# Computed binding effects of paired swaps in an antibody Fv against a bacterial coiled coil protein

The target is a coiled coil domain-containing protein from Gammaproteobacteria.

Target sequence: MEQSMNDIKVRIEEMLKELKQERDELHVKLHLAKMETSEEWQKLETKLANFESKARELGGATADASRDMGAAAKLLGEEIRDGFKKITRHF

Starting design, VH and VL: VH: QVQLQESGGGLVNLGGSMTLSCVASGFEFDGHLMSWVRQTPEKTLELVAAISSRGKVAYYPDTLKGRVTISRDNAKKTLYLQMSSLNFEDTALYYCARDLSGWFIFDYWGQGTTVTVSS VL: DIELTQSPPSLPVSLGDQVSISCRSSQSSQWSNGINYLHWYLQKPGQSPKLVIYKNSNRFSGVPDRFSGSGSGTDFTLKISRVAAEDLGLYFCSQESPDGLTFGSGTKLEIK

Every structure and every binding effect reported here is a computer prediction, not a laboratory measurement.

## VH: leucine in place of Gly31, tyrosine in place of Trp103

The starting design is the first working design, with residues counted sequentially along each chain. VH Gly31 makes only slight contact with target Asp24. VH Trp103 packs against target His27, Thr37 and Trp41, and both packs against and hydrogen-bonds Glu45.

Put simply, this pair is predicted to make the binder hold the target about as tightly as before, and the working design stays as it was. Leu31 now lies against target Lys17 and Gln21, while Tyr103 keeps its predecessor's contacts and adds a hydrogen bond to Trp41. Tyrosine is also aromatic and can hydrogen-bond, which may be why little changes.

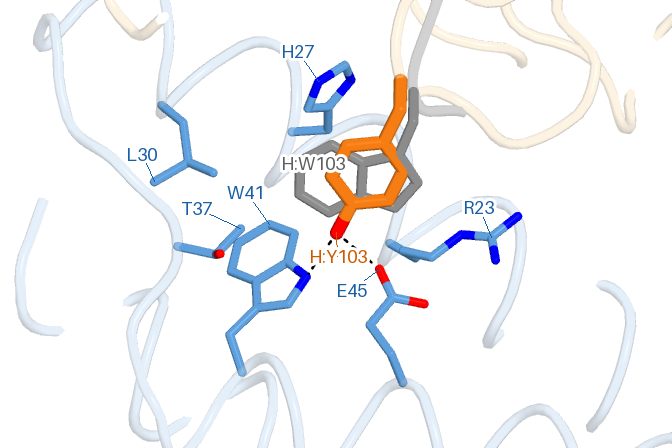
Tyrosine in place of VH Trp103 (new side chain orange, old one gray), with target residues including His27, Trp41 and Glu45 in blue. Each close-up shows one of several predicted models, with close polar atoms joined by dashes; the text counts only contacts that most of the models share.

## VH: lysine in place of Gly102; VL: alanine in place of Asn33

VH Gly102 makes a backbone hydrogen bond to target His27. VL Asn33 hydrogen-bonds target Thr37 and Gln42.

Verdict for this candidate: a binder predicted to be badly impaired, so it is set aside. The model gives no reliable placement for either new residue, so contacts cannot explain the drop. One plausible factor is that alanine cannot replace asparagine's side-chain hydrogen bonds.

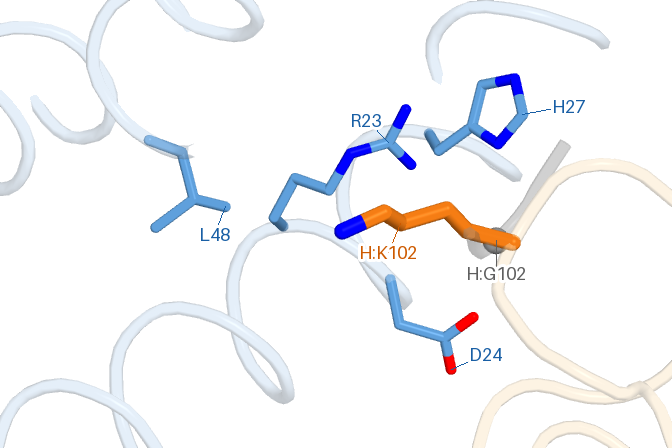
Lysine in place of VH Gly102, with target Arg23, Asp24, His27 and Leu48.

## VH: glutamine in place of Asp30; VL: leucine in place of Asp99

VH Asp30 forms a salt bridge with target Lys17 and a backbone hydrogen bond to Gln21. VL Asp99 only grazes target Lys34.

Introducing these two swaps is predicted to lower binding to the target, and the working design is kept. Gln30 retains the backbone bond to Gln21 but not the salt bridge, and Leu99 packs against Lys34. The likely cost is the lost charge pairing with Lys17, since glutamine is neutral.

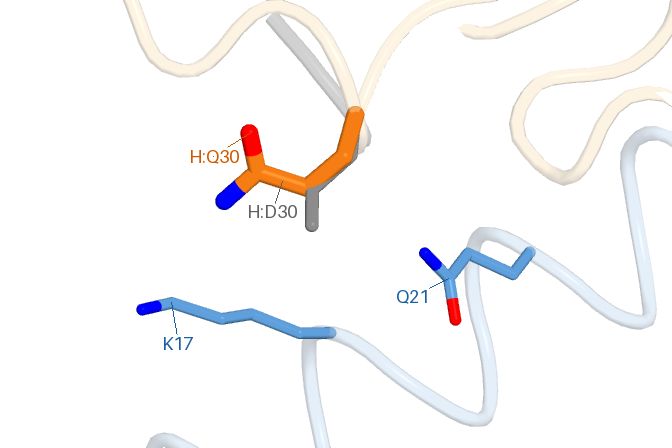
Glutamine in place of VH Asp30, with target Lys17 and Gln21.

## VH: lysine in place of Ser53, tyrosine in place of Arg54

VH Ser53 sits lightly near target Gln21 and Asp24. Its neighbor VH Arg54 packs against Gln21 and forms a salt bridge with target Glu25.

For this candidate, predicted affinity is greatly decreased relative to the working design, which is retained. The modelled pose is too uncertain to assign new contacts. A reasonable inference is that uncharged tyrosine cannot replace arginine's salt bridge with Glu25.

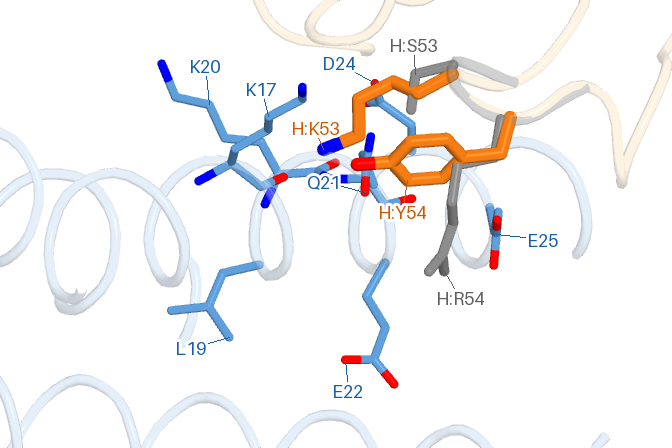
Lysine in place of VH Ser53 and tyrosine in place of VH Arg54, laid onto the earlier design's pose, with target residues including Gln21, Asp24 and Glu25.

## VH: tyrosine in place of Asp30, arginine in place of Ser101

VH Asp30 again provides the salt bridge with target Lys17 and the backbone bond to Gln21. VH Ser101 makes a backbone hydrogen bond to target Arg23.

Scored against the target, this pair shows a large predicted loss in affinity and is not carried forward. Neither new residue has a dependable modelled position. Tyrosine removes the negative charge facing Lys17, which probably contributes, as might a second arginine near Arg23.

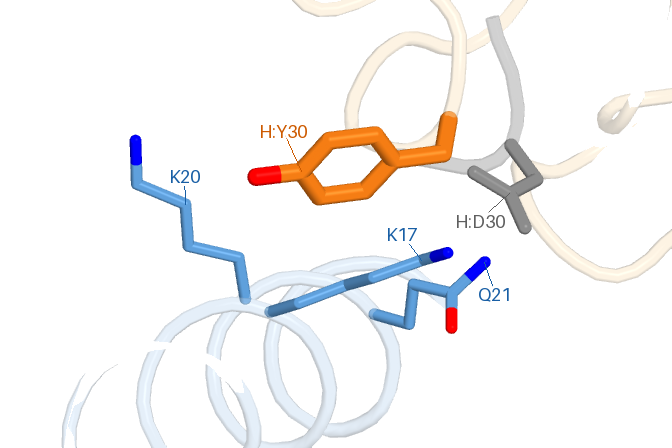
Tyrosine in place of VH Asp30, with target Lys17, Lys20 and Gln21.

## VH: glutamine in place of Val57, valine in place of Tyr59

VH Val57 packs against target Glu25, Val28 and Lys29. VH Tyr59 packs against target His31.

Put simply, these swaps are predicted to make the binder hold the target far less tightly, and the working design is unchanged. No trustworthy pose emerges to show what replaces the old contacts. The likely problem is a polar side chain beside Val28, together with the loss of an aromatic ring beside His31.

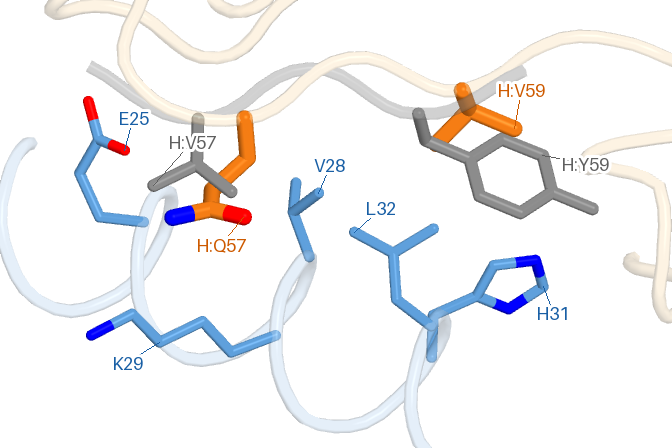
Glutamine in place of VH Val57 and valine in place of VH Tyr59, with target residues including Glu25, Val28 and His31.

## VH: threonine in place of Ser52, tyrosine in place of Trp103

VH Ser52 packs against target Glu25. VH Trp103 lies against His27, Thr37, Trp41 and Glu45, with a hydrogen bond to Glu45.

Verdict for this candidate: a binder predicted to be improved, and it becomes the working design. Thr52 reaches Val28 as well as Glu25, perhaps through its extra methyl group. Tyr103 gives up Thr37, touches Arg23, and keeps its other contacts. Two VL Ser32 hydrogen bonds to target Glu36 disappear, while VL Gly100 gains a backbone bond to His31. The tyrosine swap was about neutral beside Leu31, but neither swap is tested alone.

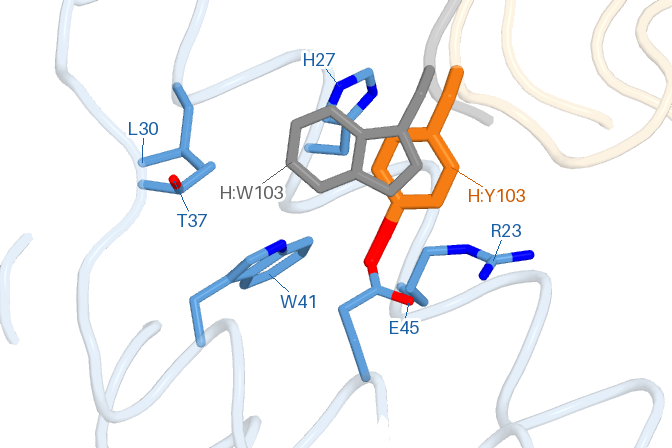
Tyrosine in place of VH Trp103, with target residues including Arg23, His27, Trp41 and Glu45.

## VH: leucine in place of Thr52; VL: aspartate in place of Asn33

VH Thr52, now part of the working design, packs against target Glu25 and Val28. VL Asn33 packs against and hydrogen-bonds target Gln42.

Introducing this pair is predicted to lower binding to the target severely, so Thr52 and Asn33 remain. With no well-defined pose, the contacts leave the cause open. Leucine's greater bulk may fit poorly where threonine sits.

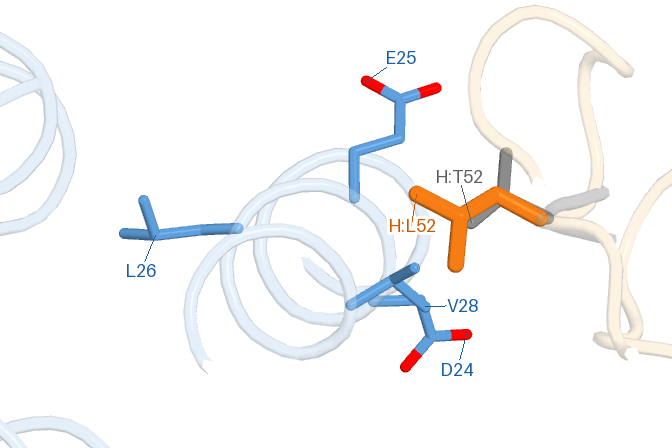
Leucine in place of VH Thr52, laid onto the earlier design's pose, with target Asp24, Glu25, Leu26 and Val28.

## VH: tyrosine in place of Leu33; VL: isoleucine in place of Pro98

VH Leu33 makes only marginal contact with target Val28. VL Pro98 packs against target Lys34, Met35 and Glu36 and makes a backbone hydrogen bond to His31.

This candidate's predicted affinity is far below that of the working design, which stands. The new side chains cannot be placed with any certainty. Isoleucine is greasy like proline but lacks its rigid ring, so a change in loop shape is one possible cause.

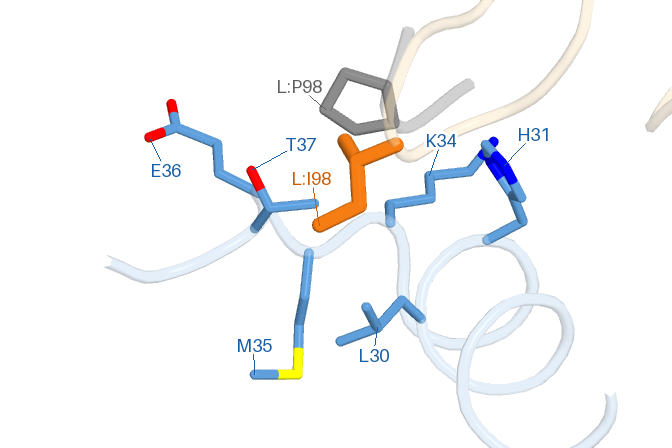
Isoleucine in place of VL Pro98, laid onto the earlier design's pose, with target residues including His31, Lys34, Met35 and Glu36.

## VH: aspartate in place of Gly31, asparagine in place of Tyr103

VH Gly31 lightly touches target Lys17. VH Tyr103 packs against Arg23, His27, Trp41 and Glu45, and hydrogen-bonds Glu45.

Scored against the target, this pair shows a predicted gain in affinity and becomes the working design. Asp31 forms a salt bridge with Lys17, joining the one from VH Asp30, though Asp30 loses its backbone bond to Gln21. Asn103 trades the broad packing for a hydrogen bond to Arg23, and VH Gly102 adds a backbone bond to Arg23. The new charge pairing with Lys17 is a likely contributor, but the swaps are not separated.

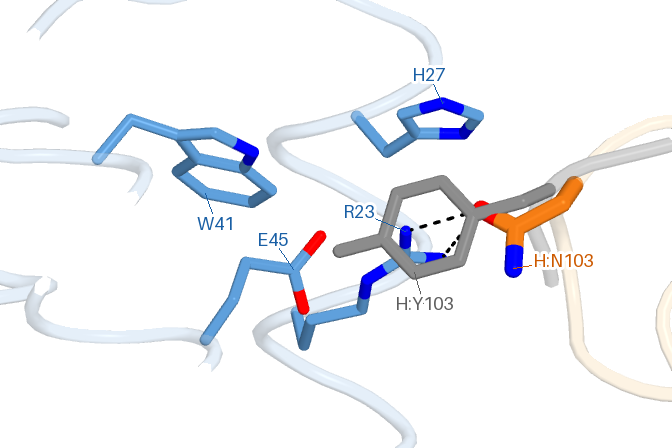
Asparagine in place of VH Tyr103, with target Arg23, His27, Trp41 and Glu45.

## VH: proline in place of Gly102, tyrosine in place of Asn103

VH Gly102 makes backbone hydrogen bonds to target Arg23 and His27. VH Asn103 hydrogen-bonds Arg23.

Put simply, the pair is predicted to make this binder hold the target less tightly, and the working design remains. Pro102 packs against both residues but keeps only the backbone bond to His27, and Tyr103 merely skims His27 and Glu45. Losing the polar contacts with Arg23 may explain the drop.

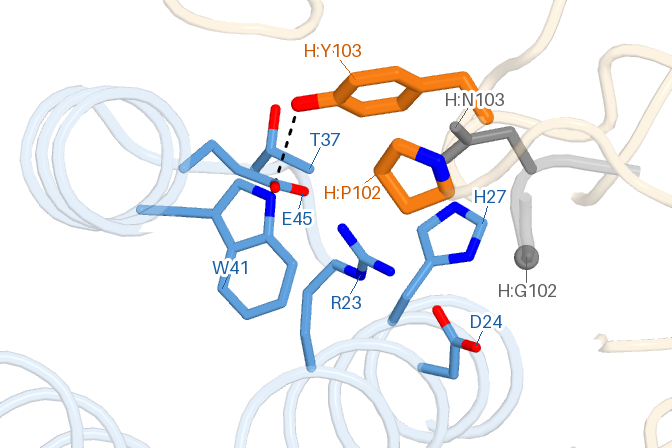
Proline in place of VH Gly102 and tyrosine in place of VH Asn103, with target residues including Arg23, His27 and Glu45.

## VH: proline in place of Gly102; VL: aspartate in place of Trp31

VH Gly102 still holds Arg23 and His27 through its backbone. VL Trp31 packs against target His27, Leu30, His31 and Thr37, with a backbone bond to Thr37.

Verdict for this candidate: a binder predicted to be impaired, and it is dropped. Pro102 again loses the backbone bond to Arg23, and VH Asn103 loses its own. Asp31 packs only against Gln42. The small, charged side chain probably cannot replace tryptophan's broad aromatic surface.

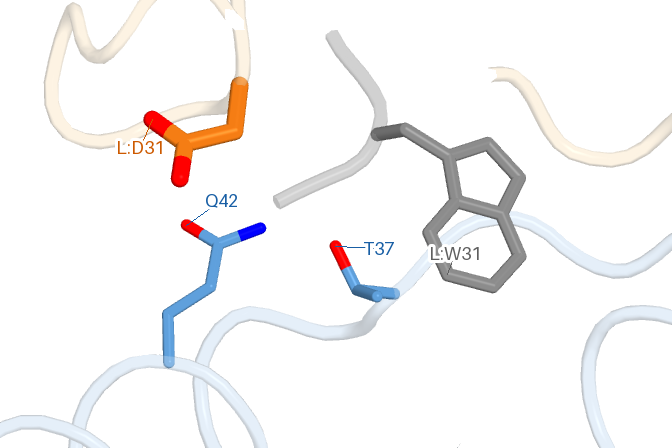
Aspartate in place of VL Trp31, with the old binder laid onto the new pose and target Thr37 and Gln42.

## VH: proline in place of Phe104; VL: leucine in place of Asp99

VH Phe104 packs against target His31. In the current working design, VL Asp99 forms a salt bridge with target Lys34.

Introducing these swaps is predicted to lower binding to the target by a wide margin, so both original residues stay. Pro104 finds no lasting contact with the target, and Leu99 packs against Lys34 without a charge to pair with it. The lost aromatic packing and lost salt bridge both plausibly contribute.

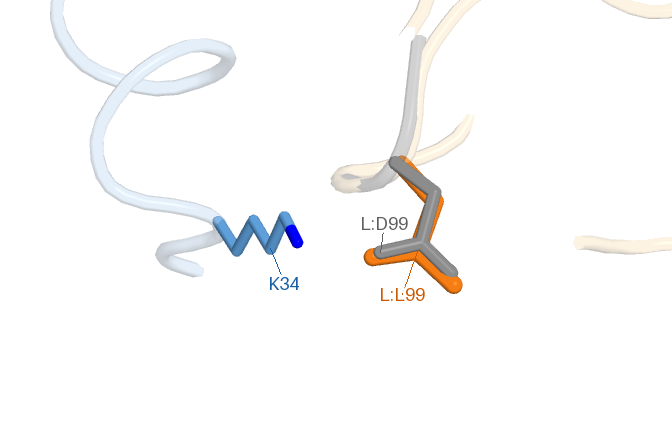
Leucine in place of VL Asp99, with target Lys34.

## VL: lysine in place of Glu96, asparagine in place of Asp99

VL Glu96 hydrogen-bonds target His27 and His31 and packs against His31. VL Asp99 provides the salt bridge with Lys34.

This candidate's predicted affinity is much decreased relative to the working design, which is kept. Lys96 holds on to His27 and gains a salt bridge with Glu36, but its contacts with His31 vanish. Asn99 scarcely meets Lys34, and the VH salt bridges from Asp30 to Lys17 and Asp62 to Lys34 are also lost. Removing negative charge near Lys34 is a likely part of the cost.

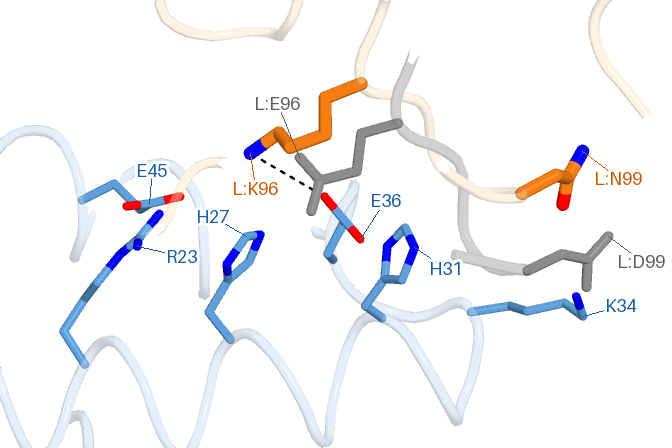
Lysine in place of VL Glu96 and asparagine in place of VL Asp99, with target residues including His27, His31, Lys34 and Glu36.

## VL: asparagine in place of Gln30, glutamine in place of Asn33

VL Gln30 has faint contact with target Thr37 and Gln42, and VL Asn33 has faint contact with Gln42.

Scored against the target, the pair shows roughly no change in predicted affinity, and the working design is left alone. Asn30 packs against Glu36. Gln33 packs against Ser38, Glu39 and Gln42 and hydrogen-bonds the backbone of Thr37. Both swaps preserve polar, uncharged character, which may be why they are tolerated, though the added contacts bring no clear benefit.

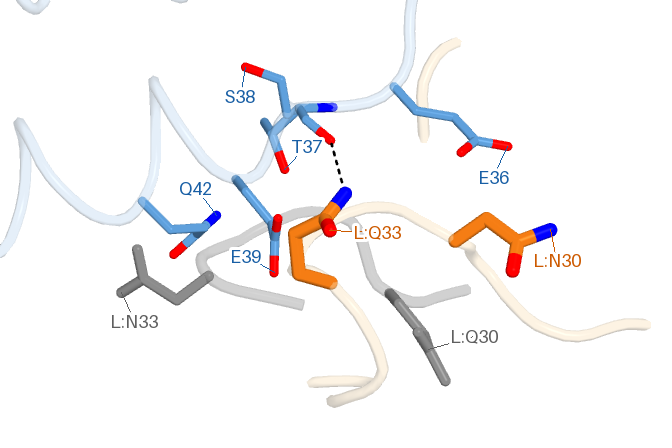
Asparagine in place of VL Gln30 and glutamine in place of VL Asn33, with the old binder laid onto the new pose and target residues including Glu36, Thr37 and Gln42.

## VH: threonine in place of Gly102, histidine in place of Phe104

VH Gly102 supplies the backbone bonds to Arg23 and His27, and VH Phe104 packs against His31.

Put simply, this pair is predicted to make the binder hold the target far less tightly, and it is not adopted. The model settles on no convincing arrangement, so the contacts cannot divide the blame. Histidine is more polar than phenylalanine and may be a poorer packing partner here.

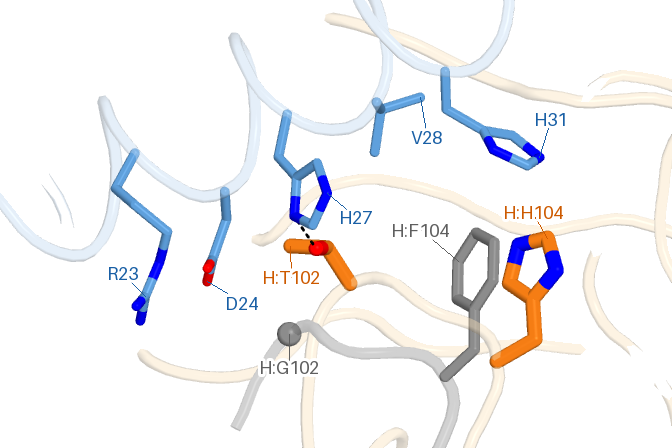
Threonine in place of VH Gly102 and histidine in place of VH Phe104, with target residues including Arg23, His27 and His31.

## The overall best design

The best design carries Asp31, Thr52 and Asn103 in VH and an unchanged VL. It is predicted to bind far better than the starting design.

Final design, VH and VL: VH: QVQLQESGGGLVNLGGSMTLSCVASGFEFDDHLMSWVRQTPEKTLELVAAITSRGKVAYYPDTLKGRVTISRDNAKKTLYLQMSSLNFEDTALYYCARDLSGNFIFDYWGQGTTVTVSS VL: DIELTQSPPSLPVSLGDQVSISCRSSQSSQWSNGINYLHWYLQKPGQSPKLVIYKNSNRFSGVPDRFSGSGSGTDFTLKISRVAAEDLGLYFCSQESPDGLTFGSGTKLEIK

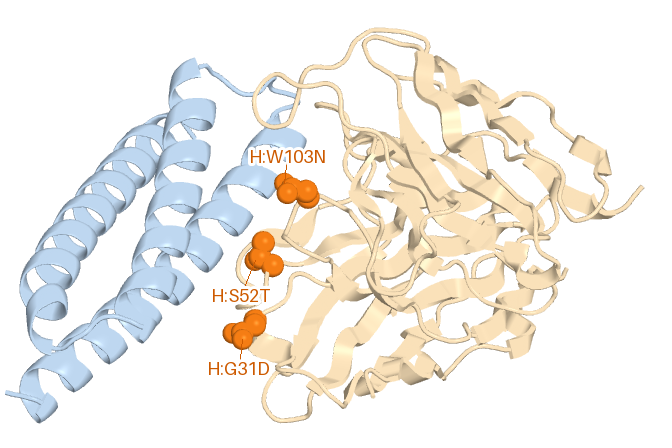
The whole final complex, with the target pale blue, the binder pale orange, and the side chains that differ from the start as orange spheres.

## What this target wants from a binder

The predictions favor negative charge opposite the target's lysines. VH Asp30 and Asp31 face Lys17, and VL Asp99 faces Lys34. Candidates that neutralize Asp30 or Asp99 all fall, though always alongside a second swap. VL Glu96, which engages His27 and His31, also appears best left acidic. Opposite target Glu25, the positive charge of VH Arg54 is favored.

Between these charges, the predictions favor packing: VH Val57 against Val28, VH Tyr59 and Phe104 against His31, and VL Trp31 and Pro98 along the stretch from His27 to Glu36. At VH 52, modest threonine features in a gain and bulkier leucine in a large loss.

VH 102 is best kept as glycine, since lysine, threonine and proline all appear only in weaker candidates. VH 103 is more adaptable: tryptophan, tyrosine and asparagine all occur in working designs, with asparagine in the best. VL 33 seems to suit a neutral polar residue, as glutamine is tolerated while alanine and aspartate appear in large losses.

What to avoid, then, is neutralizing the charged contacts, trimming the aromatic ones, or replacing Gly102. Because every candidate combines two swaps, these remain predicted tendencies, not proven effects of single residues.